The target was a protein-tyrosine-phosphatase from Limosilactobacillus.

Target sequence: MKILFVCLGNICRSAMAEAMFRQMVDQAGLSSQITVDSAGTSSEEEGNGPHPGARRCLEHHHISADGLVSRPLNRDDYFSADYIVGMDDMNMEDIISRAPEGHHAKLCGIFDLVPGRKGESIPDPWYTHRFEDTYNSLSIALPTWLDQLKDDLNH

Starting minibinder sequence: MPSPEEALAEMRRPHPELKPSMLVYMKYLLRRLYREARARGGPTEEEYAAYEARFVALFERALQ

Folding the sequences together gives this model.
């Protein structure tokens, strides 16, 4: 199983999601069965590590930022990922509009599995500077994604 | 929507140095503001295109 988190720059929201979810997968003993990755709808930050605010927030919560490098979402991602998960409504429009014919990935929003919150966006902390709010939103949504992937593995 | 001058001033306020890479993020935020304004009878797509072009020109001048 492969899940790909996507935001605009891949230095804040999707980078944090990757790091947080990888730790959750590792702690659940599922690292050999679940691959976690992230990408950006823009290539502007390609090759860069996480935003300093994202790095500090992850460190504050004892989550490794090691290996996080921004890259653009590409065509092959739609065939290799089981889920492509956007952080906001405009991310989802981009992800959907770029989807090649015959792709196998399920294209979802980050809050789609949280009861009553389908379609809800995580604001980009690049503007808000509220990295702890981003962390808190992901802490609500990411467990629902882990539960989904566990369910998928049993079928 | 604010004027392009007001929008740029507000978006750059938390950043002590303006960098070229910031433009993609600022344009993304402008697009979000436009969508909210249009839902309430705001500018047309054509009016927004002119607005965005003026914002980009101001941004590029500020980089100098």
């Amino acid at each position: 199983m492969k899940i790909l988190f996507v935001c605009l720059g891949n230095i804040c929201r999707s980078a944090m999601a990757e790091a947080m979810f990888r730790q959750m997968v590792d702690q659940a003993g599922l690292s050999s069965q679940i691959t976690v990755d992230s990408a950006g709808t823009s290539s502007e930050e390609e090759g860069n590590g996480p935003h300093p605010g994202a790095r500090r927030c992850l460190e504050h919560h004892h989550i490794s930022a090691d290996g996080l490098v921004s890259r653009p979402l590409n065509r092959d991602d739609y065939f290799s990922a089981d889920y492509i998960v956007g952080m906001d409504d405009m991310n989802m429009e981009d992800i959907i509009s770029r989807a090649p014919e015959g792709h196998h990935a399920k294209l979802c929003g980050i809050f789609d599995l949280v009861p009553g919150r389908k379609g809800e966006s995580i604001p980009d902390p690049w503007y808000t500077h509220r990295f702890e709010d981003t962390y808190n939103s992901l802490s609500i949504a990411l467990p629902t994604w882990l539960d989904q992937l566990k369910d998928d593995l049993n079928h | 929507m604010p004027s392009p001058e007001e929008a740029l001033a507000e978006m750059r306020r938390p950043h002590p140095e303006l960098k070229p890479s910031m433009l993609v993020y600022m344009k993304y935020l402008l697009r979000r503001l436009y969508r909210e304004a249009r839902a309430r009878g705001g500018p047309t797509e054509e009016e927004y295109a002119a607005y965005e072009a003026r914002f980009v020109a101001l941004f590029e001048r500020a980089l100098q």

All structures and outcomes here were predicted by computation, and none was checked by experiment.

The first candidate carried Y25→F in the binder's second helix. Y25 had rested against target L8, G9, E45 and W126 and hydrogen-bonded to E45. If tested, this candidate should come out far behind the running best, which remained the starting design. No reliable binding position emerged. Phenylalanine lacks tyrosine's hydroxyl, so the bond to E45 may have mattered in this particular sequence.

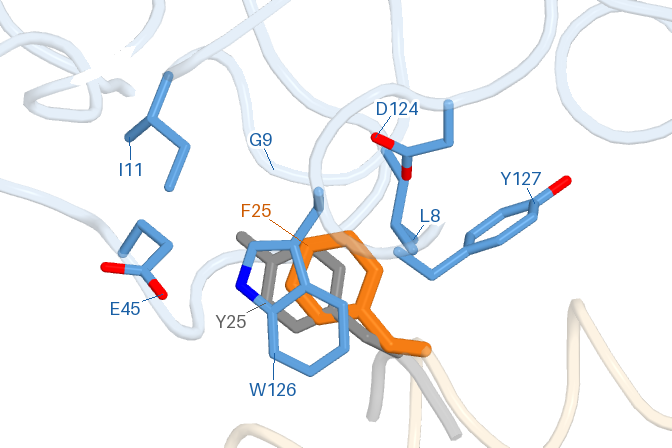
Y25→F near target L8, E45 and W126, with the old side chain gray, the new one orange and target residues blue. These views use one predicted model apiece and draw its polar contacts as dashes; the text goes by what most predictions agree on, which may be fewer bonds.

Y28→W came next, one helical turn along. Y28 had touched target L8 and M90 and hydrogen-bonded to the side chain and backbone of N91. The edit was expected to lower affinity sharply and was dropped. The binder's placement became uncertain, perhaps because the bulkier indole could not reproduce tyrosine's fit.

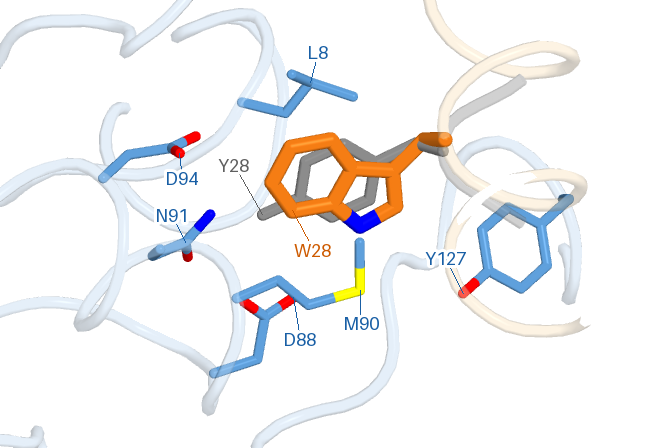
Y28→W beside target L8, M90, N91 and D94.

Another candidate combined Y25→F and Y28→W with R32→E. Farther along the helix than the tyrosines, R32 had formed salt bridges with target D88 and D89 and leaned on M90. Predicted affinity fell steeply relative to the running best, and the edits were discarded. No dependable complex was modelled. The aspartates would probably repel glutamate, but each ring edit had already been damaging alone.

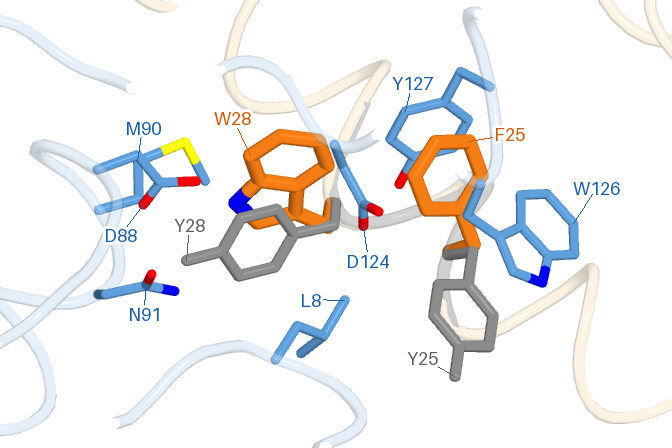
Y25→F and Y28→W, overlaid on the earlier pose, near target L8, M90 and W126.

P14→D, S21→K and R32→F were then made together. The binder's loop residue P14 had touched target H129, its S21 had touched target E44, and its R32 had paired with target D88 and D89. These edits rendered the binder less potent in the prediction and were not kept. D14 made no lasting contact, K21 formed a salt bridge with target E45, and F32 only grazed target M90. Binder Y28 also switched its hydrogen bonding from target N91 to D94. The losses plausibly outweighed the gains, though no single edit could be blamed.

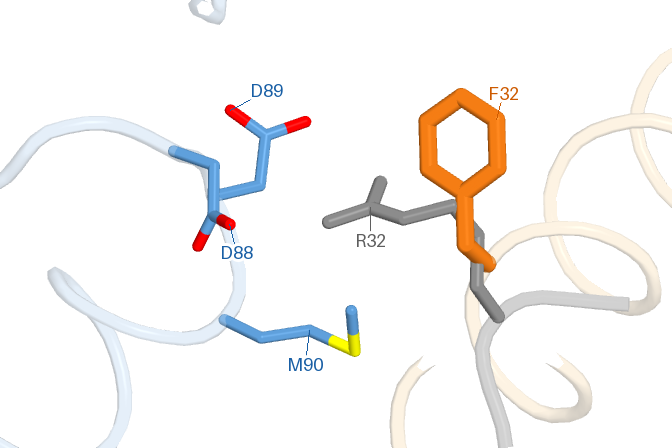
R32→F beside target D88, D89 and M90.

The next candidate joined M22→S, Y25→F and Y28→R. M22 had lain against target W126, while the tyrosines had hydrogen-bonded to target E45 and N91, respectively. In this variant, predicted recognition of the target was better, and it became the running best. S22 still touched W126, and F25 kept the tyrosine's packing partners while adding target I11. R28 lay along target L8 and M90 and formed a salt bridge with D94. Elsewhere, binder H15 gained a hydrogen bond to the W126 backbone, and binder S21 gained one to E45. That serine may have made up for the missing hydroxyl, which would explain why F25 was tolerated here but not alone. The credit belonged to the combination.

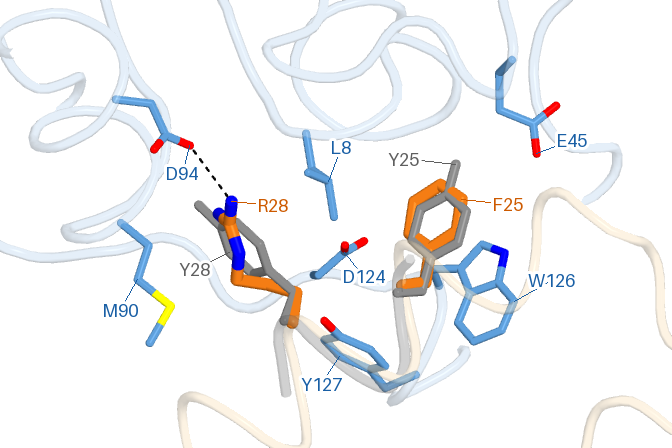
Y25→F and Y28→R among target L8, E45, M90, D94 and W126.

R28→I then replaced the arginine that touched target L8 and M90 and paired with D94. In a test, this candidate should trail the running best, so R28 stayed. Isoleucine preserved the contacts with L8 and M90 but lost the salt bridge, suggesting that arginine's charged tip added something beyond the packing of its hydrocarbon stem.

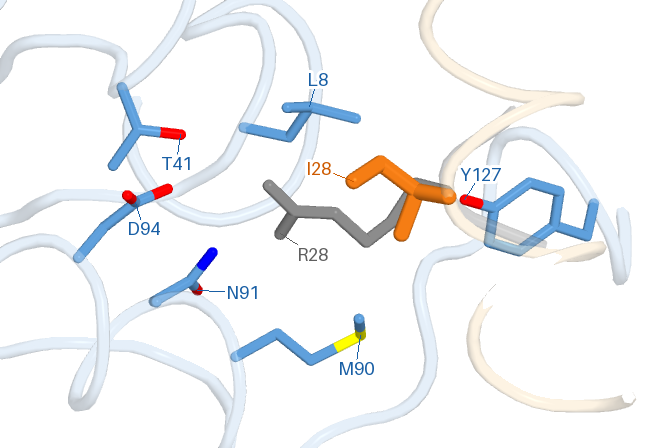
R28→I beside target L8, M90 and D94.

V24→A, F25→Q and L29→R followed as a set. V24 had touched target E44, F25 had nestled among target L8, G9, I11, E45 and W126, and L29 had met target Y127. The set was expected to lower affinity greatly and was rejected. The binder could not be placed with confidence. Polar glutamine may have been a poor substitute for a ring among largely nonpolar neighbours, but this candidate did not separate the edits.

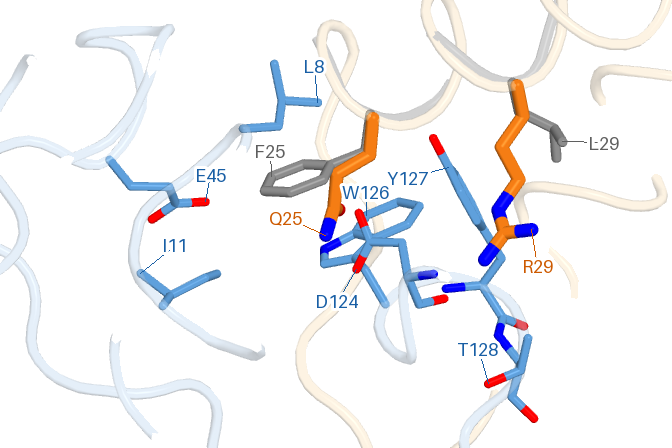
F25→Q and L29→R, overlaid on the earlier pose, near target L8, I11, W126 and Y127.

S21→D changed the serine that touched target E44 and E45 and hydrogen-bonded to the latter. With the running best as reference, computed affinity decreased sharply, so serine was retained. No trustworthy pose resulted. Aspartate normally cannot donate a side-chain hydrogen bond, and its negative charge was probably unwelcome beside the glutamates.

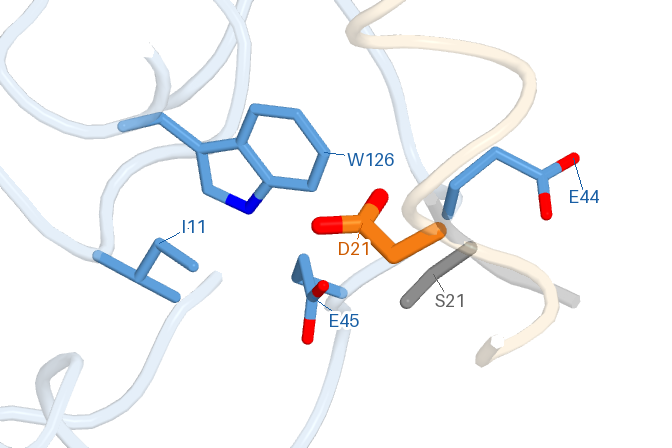
S21→D, overlaid on the earlier pose, near target E44 and E45.

M26→F, L29→E and R32→L made up the next candidate. M26 had contacted target W126, L29 had contacted target Y127, and R32 had reached target D88, D89 and M90. The edits were predicted to render the binder far less potent and were left behind. With no reliable structure, the cause stayed open, although removing a positive charge and adding a negative one seemed ill suited to this acidic surface.

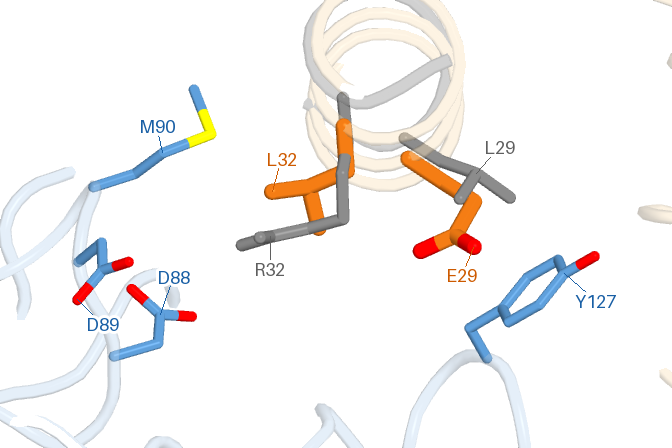
R32→L and L29→E near target D88, D89, M90 and Y127.

V24→A was then tried alone, shortening the side chain that rested on target E44. Modelled recognition of the target was poorer in this variant, and valine stayed. A24 still touched E44, and binder R31 regained a contact with target M90, so the contacts did not explain the decline.

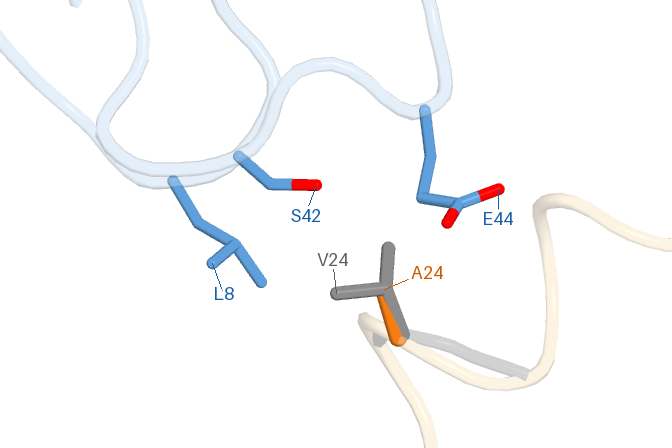
V24→A beside target L8, S42 and E44.

R32→L was also tried alone, at the arginine that bridged to target D88 and D89 and lay against M90. If tested, it should fall well behind the running best, which kept R32. No convincing binding position was found. Leucine could in principle pack against methionine but cannot pair with aspartates, so the positive charge was probably what mattered.

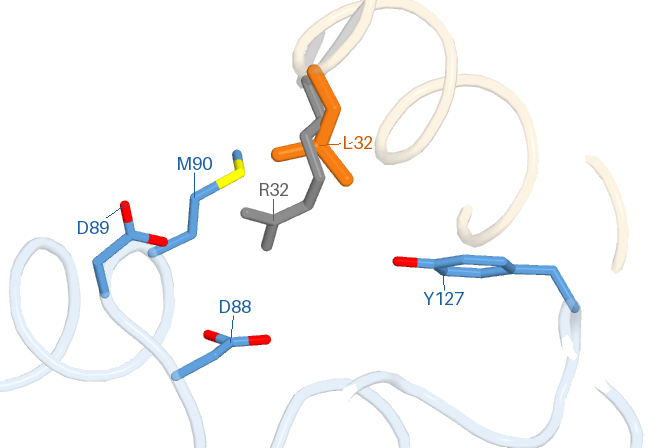
R32→L beside target D88, D89 and M90.

F25→L replaced the ring surrounded by target L8, G9, I11, E45 and W126. This edit was expected to weaken binding severely and was not adopted. The modelled complex was too uncertain to interpret. Hydrophobicity alone appeared insufficient, perhaps because the smaller, branched leucine could not cover the same surface as a flat ring.

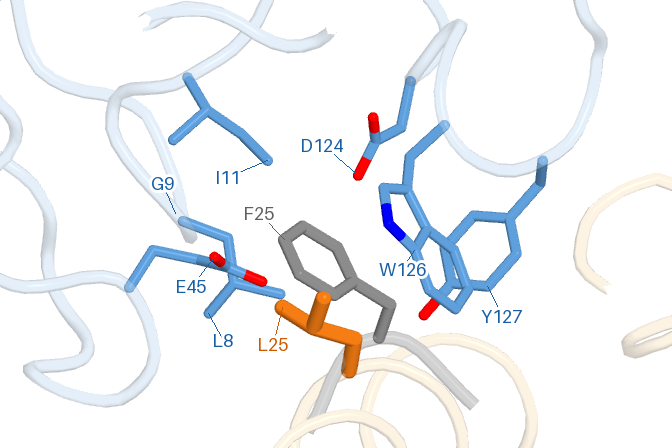
F25→L among target L8, G9, I11, E45 and W126.

H15→Y altered the binder's loop, where histidine had touched target W126 and H129, hydrogen-bonding to the W126 backbone and to H129. Predicted affinity increased over that of the running best, and the edit was carried forward. Y15 kept the packing and the backbone bond, but traded the hydrogen bond to H129 for one to target H51. The longer side chain probably let its hydroxyl reach a new partner while the ring stayed seated.

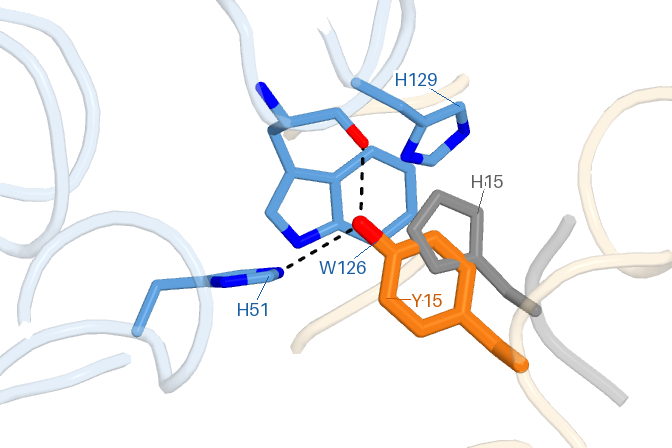
H15→Y among target H51, W126 and H129.

P14→V changed the adjacent proline, which had leaned on target H129. By prediction, it rendered the binder much less potent, so proline remained. The binder had no well-defined placement. Proline restricts the backbone, and it may have held the loop in a shape that valine could not maintain.

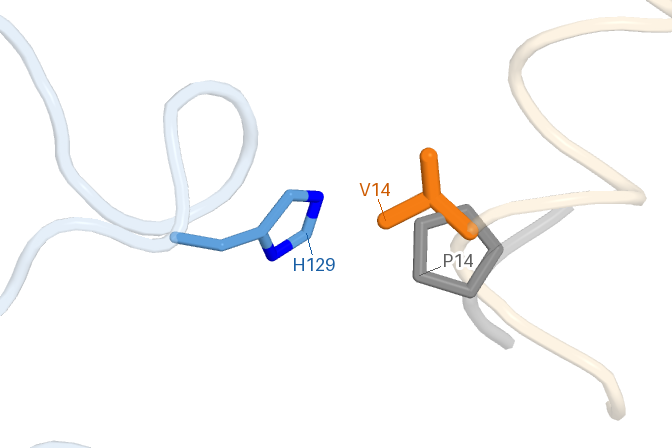
P14→V, overlaid on the earlier pose, beside target H129.

L29→R was next made by itself, replacing the leucine that lay against target Y127. In this variant, computed recognition of the target was better, making it the running best. R29 kept the contact with Y127 and added a hydrogen bond to it, while binder Y15 settled against target H51. Arginine likely suited this tyrosine by offering both a stem for packing and a polar tip. In hindsight, the earlier set containing L29→R had more likely suffered from its other edits, although the surrounding sequence had since changed.

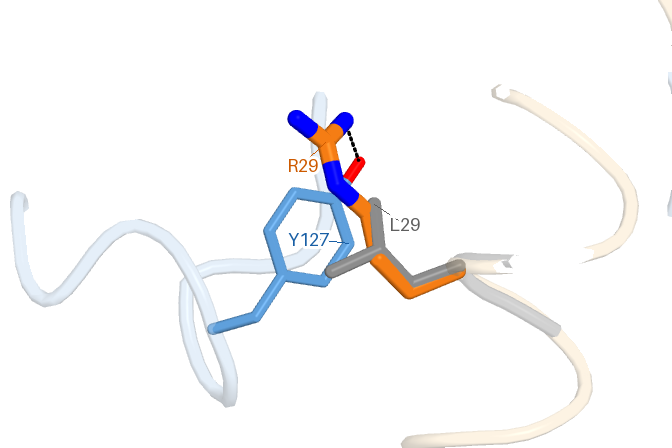
L29→R beside target Y127.

S21→A removed the hydroxyl from the serine that touched target E44 and hydrogen-bonded to E45. Put to a test, this candidate should finish far behind the running best, so it was set aside. No credible pose emerged. Since alanine adds neither bulk nor charge, the lost hydrogen bond was the likeliest cause.

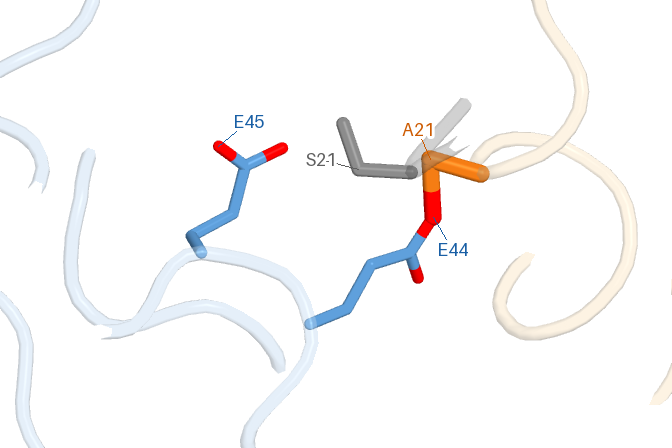
S21→A beside target E44 and E45.

The best design overall carried H15→Y, M22→S, Y25→F, Y28→R and L29→R. It was predicted to bind far better than the starting design, and its interface was modelled with confidence.

Final sequence: MPSPEEALAEMRRPYPELKPSSLVFMKRRLRRLYREARARGGPTEEEYAAYEARFVALFERALQ

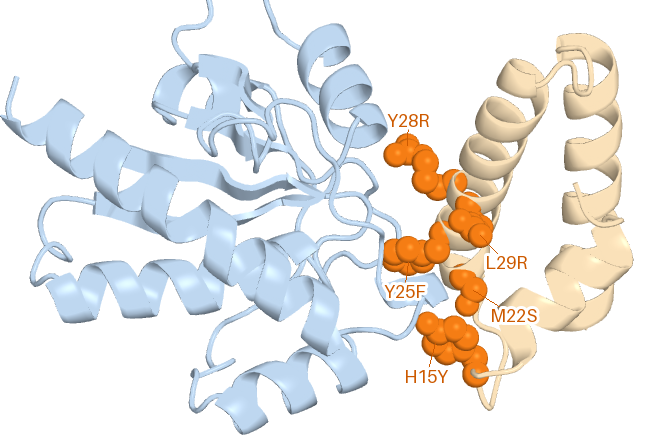
The final complex, with the target pale blue, the binder pale orange and side chains that differ from the start as orange spheres.

Taken together, the predictions favored a binder helix with an aromatic anchor followed by arginines. Binder F25 sat among target L8, G9, I11, E45 and W126, though it succeeded only alongside S22 and R28. Binder R28, R32 and the unedited R35 all lay against target M90 while pairing with target acids: D94 for R28, D88 and D89 for R32, and E93 for R35. Binder R29 both packed and hydrogen-bonded with target Y127.

Earlier in the helix, the predictions favored a hydrogen-bond donor at binder position 21 for target E45, and valine over alanine at 24, with binder S22 and M26 resting on target W126. In the binder's loop, they favored proline at 14 against target H129 and tyrosine at 15 reaching target H51. They disfavored aspartate or alanine at 21, a nonaromatic side chain at 25, tryptophan or isoleucine at 28, and giving up either the proline at 14 or the positive charge at 32.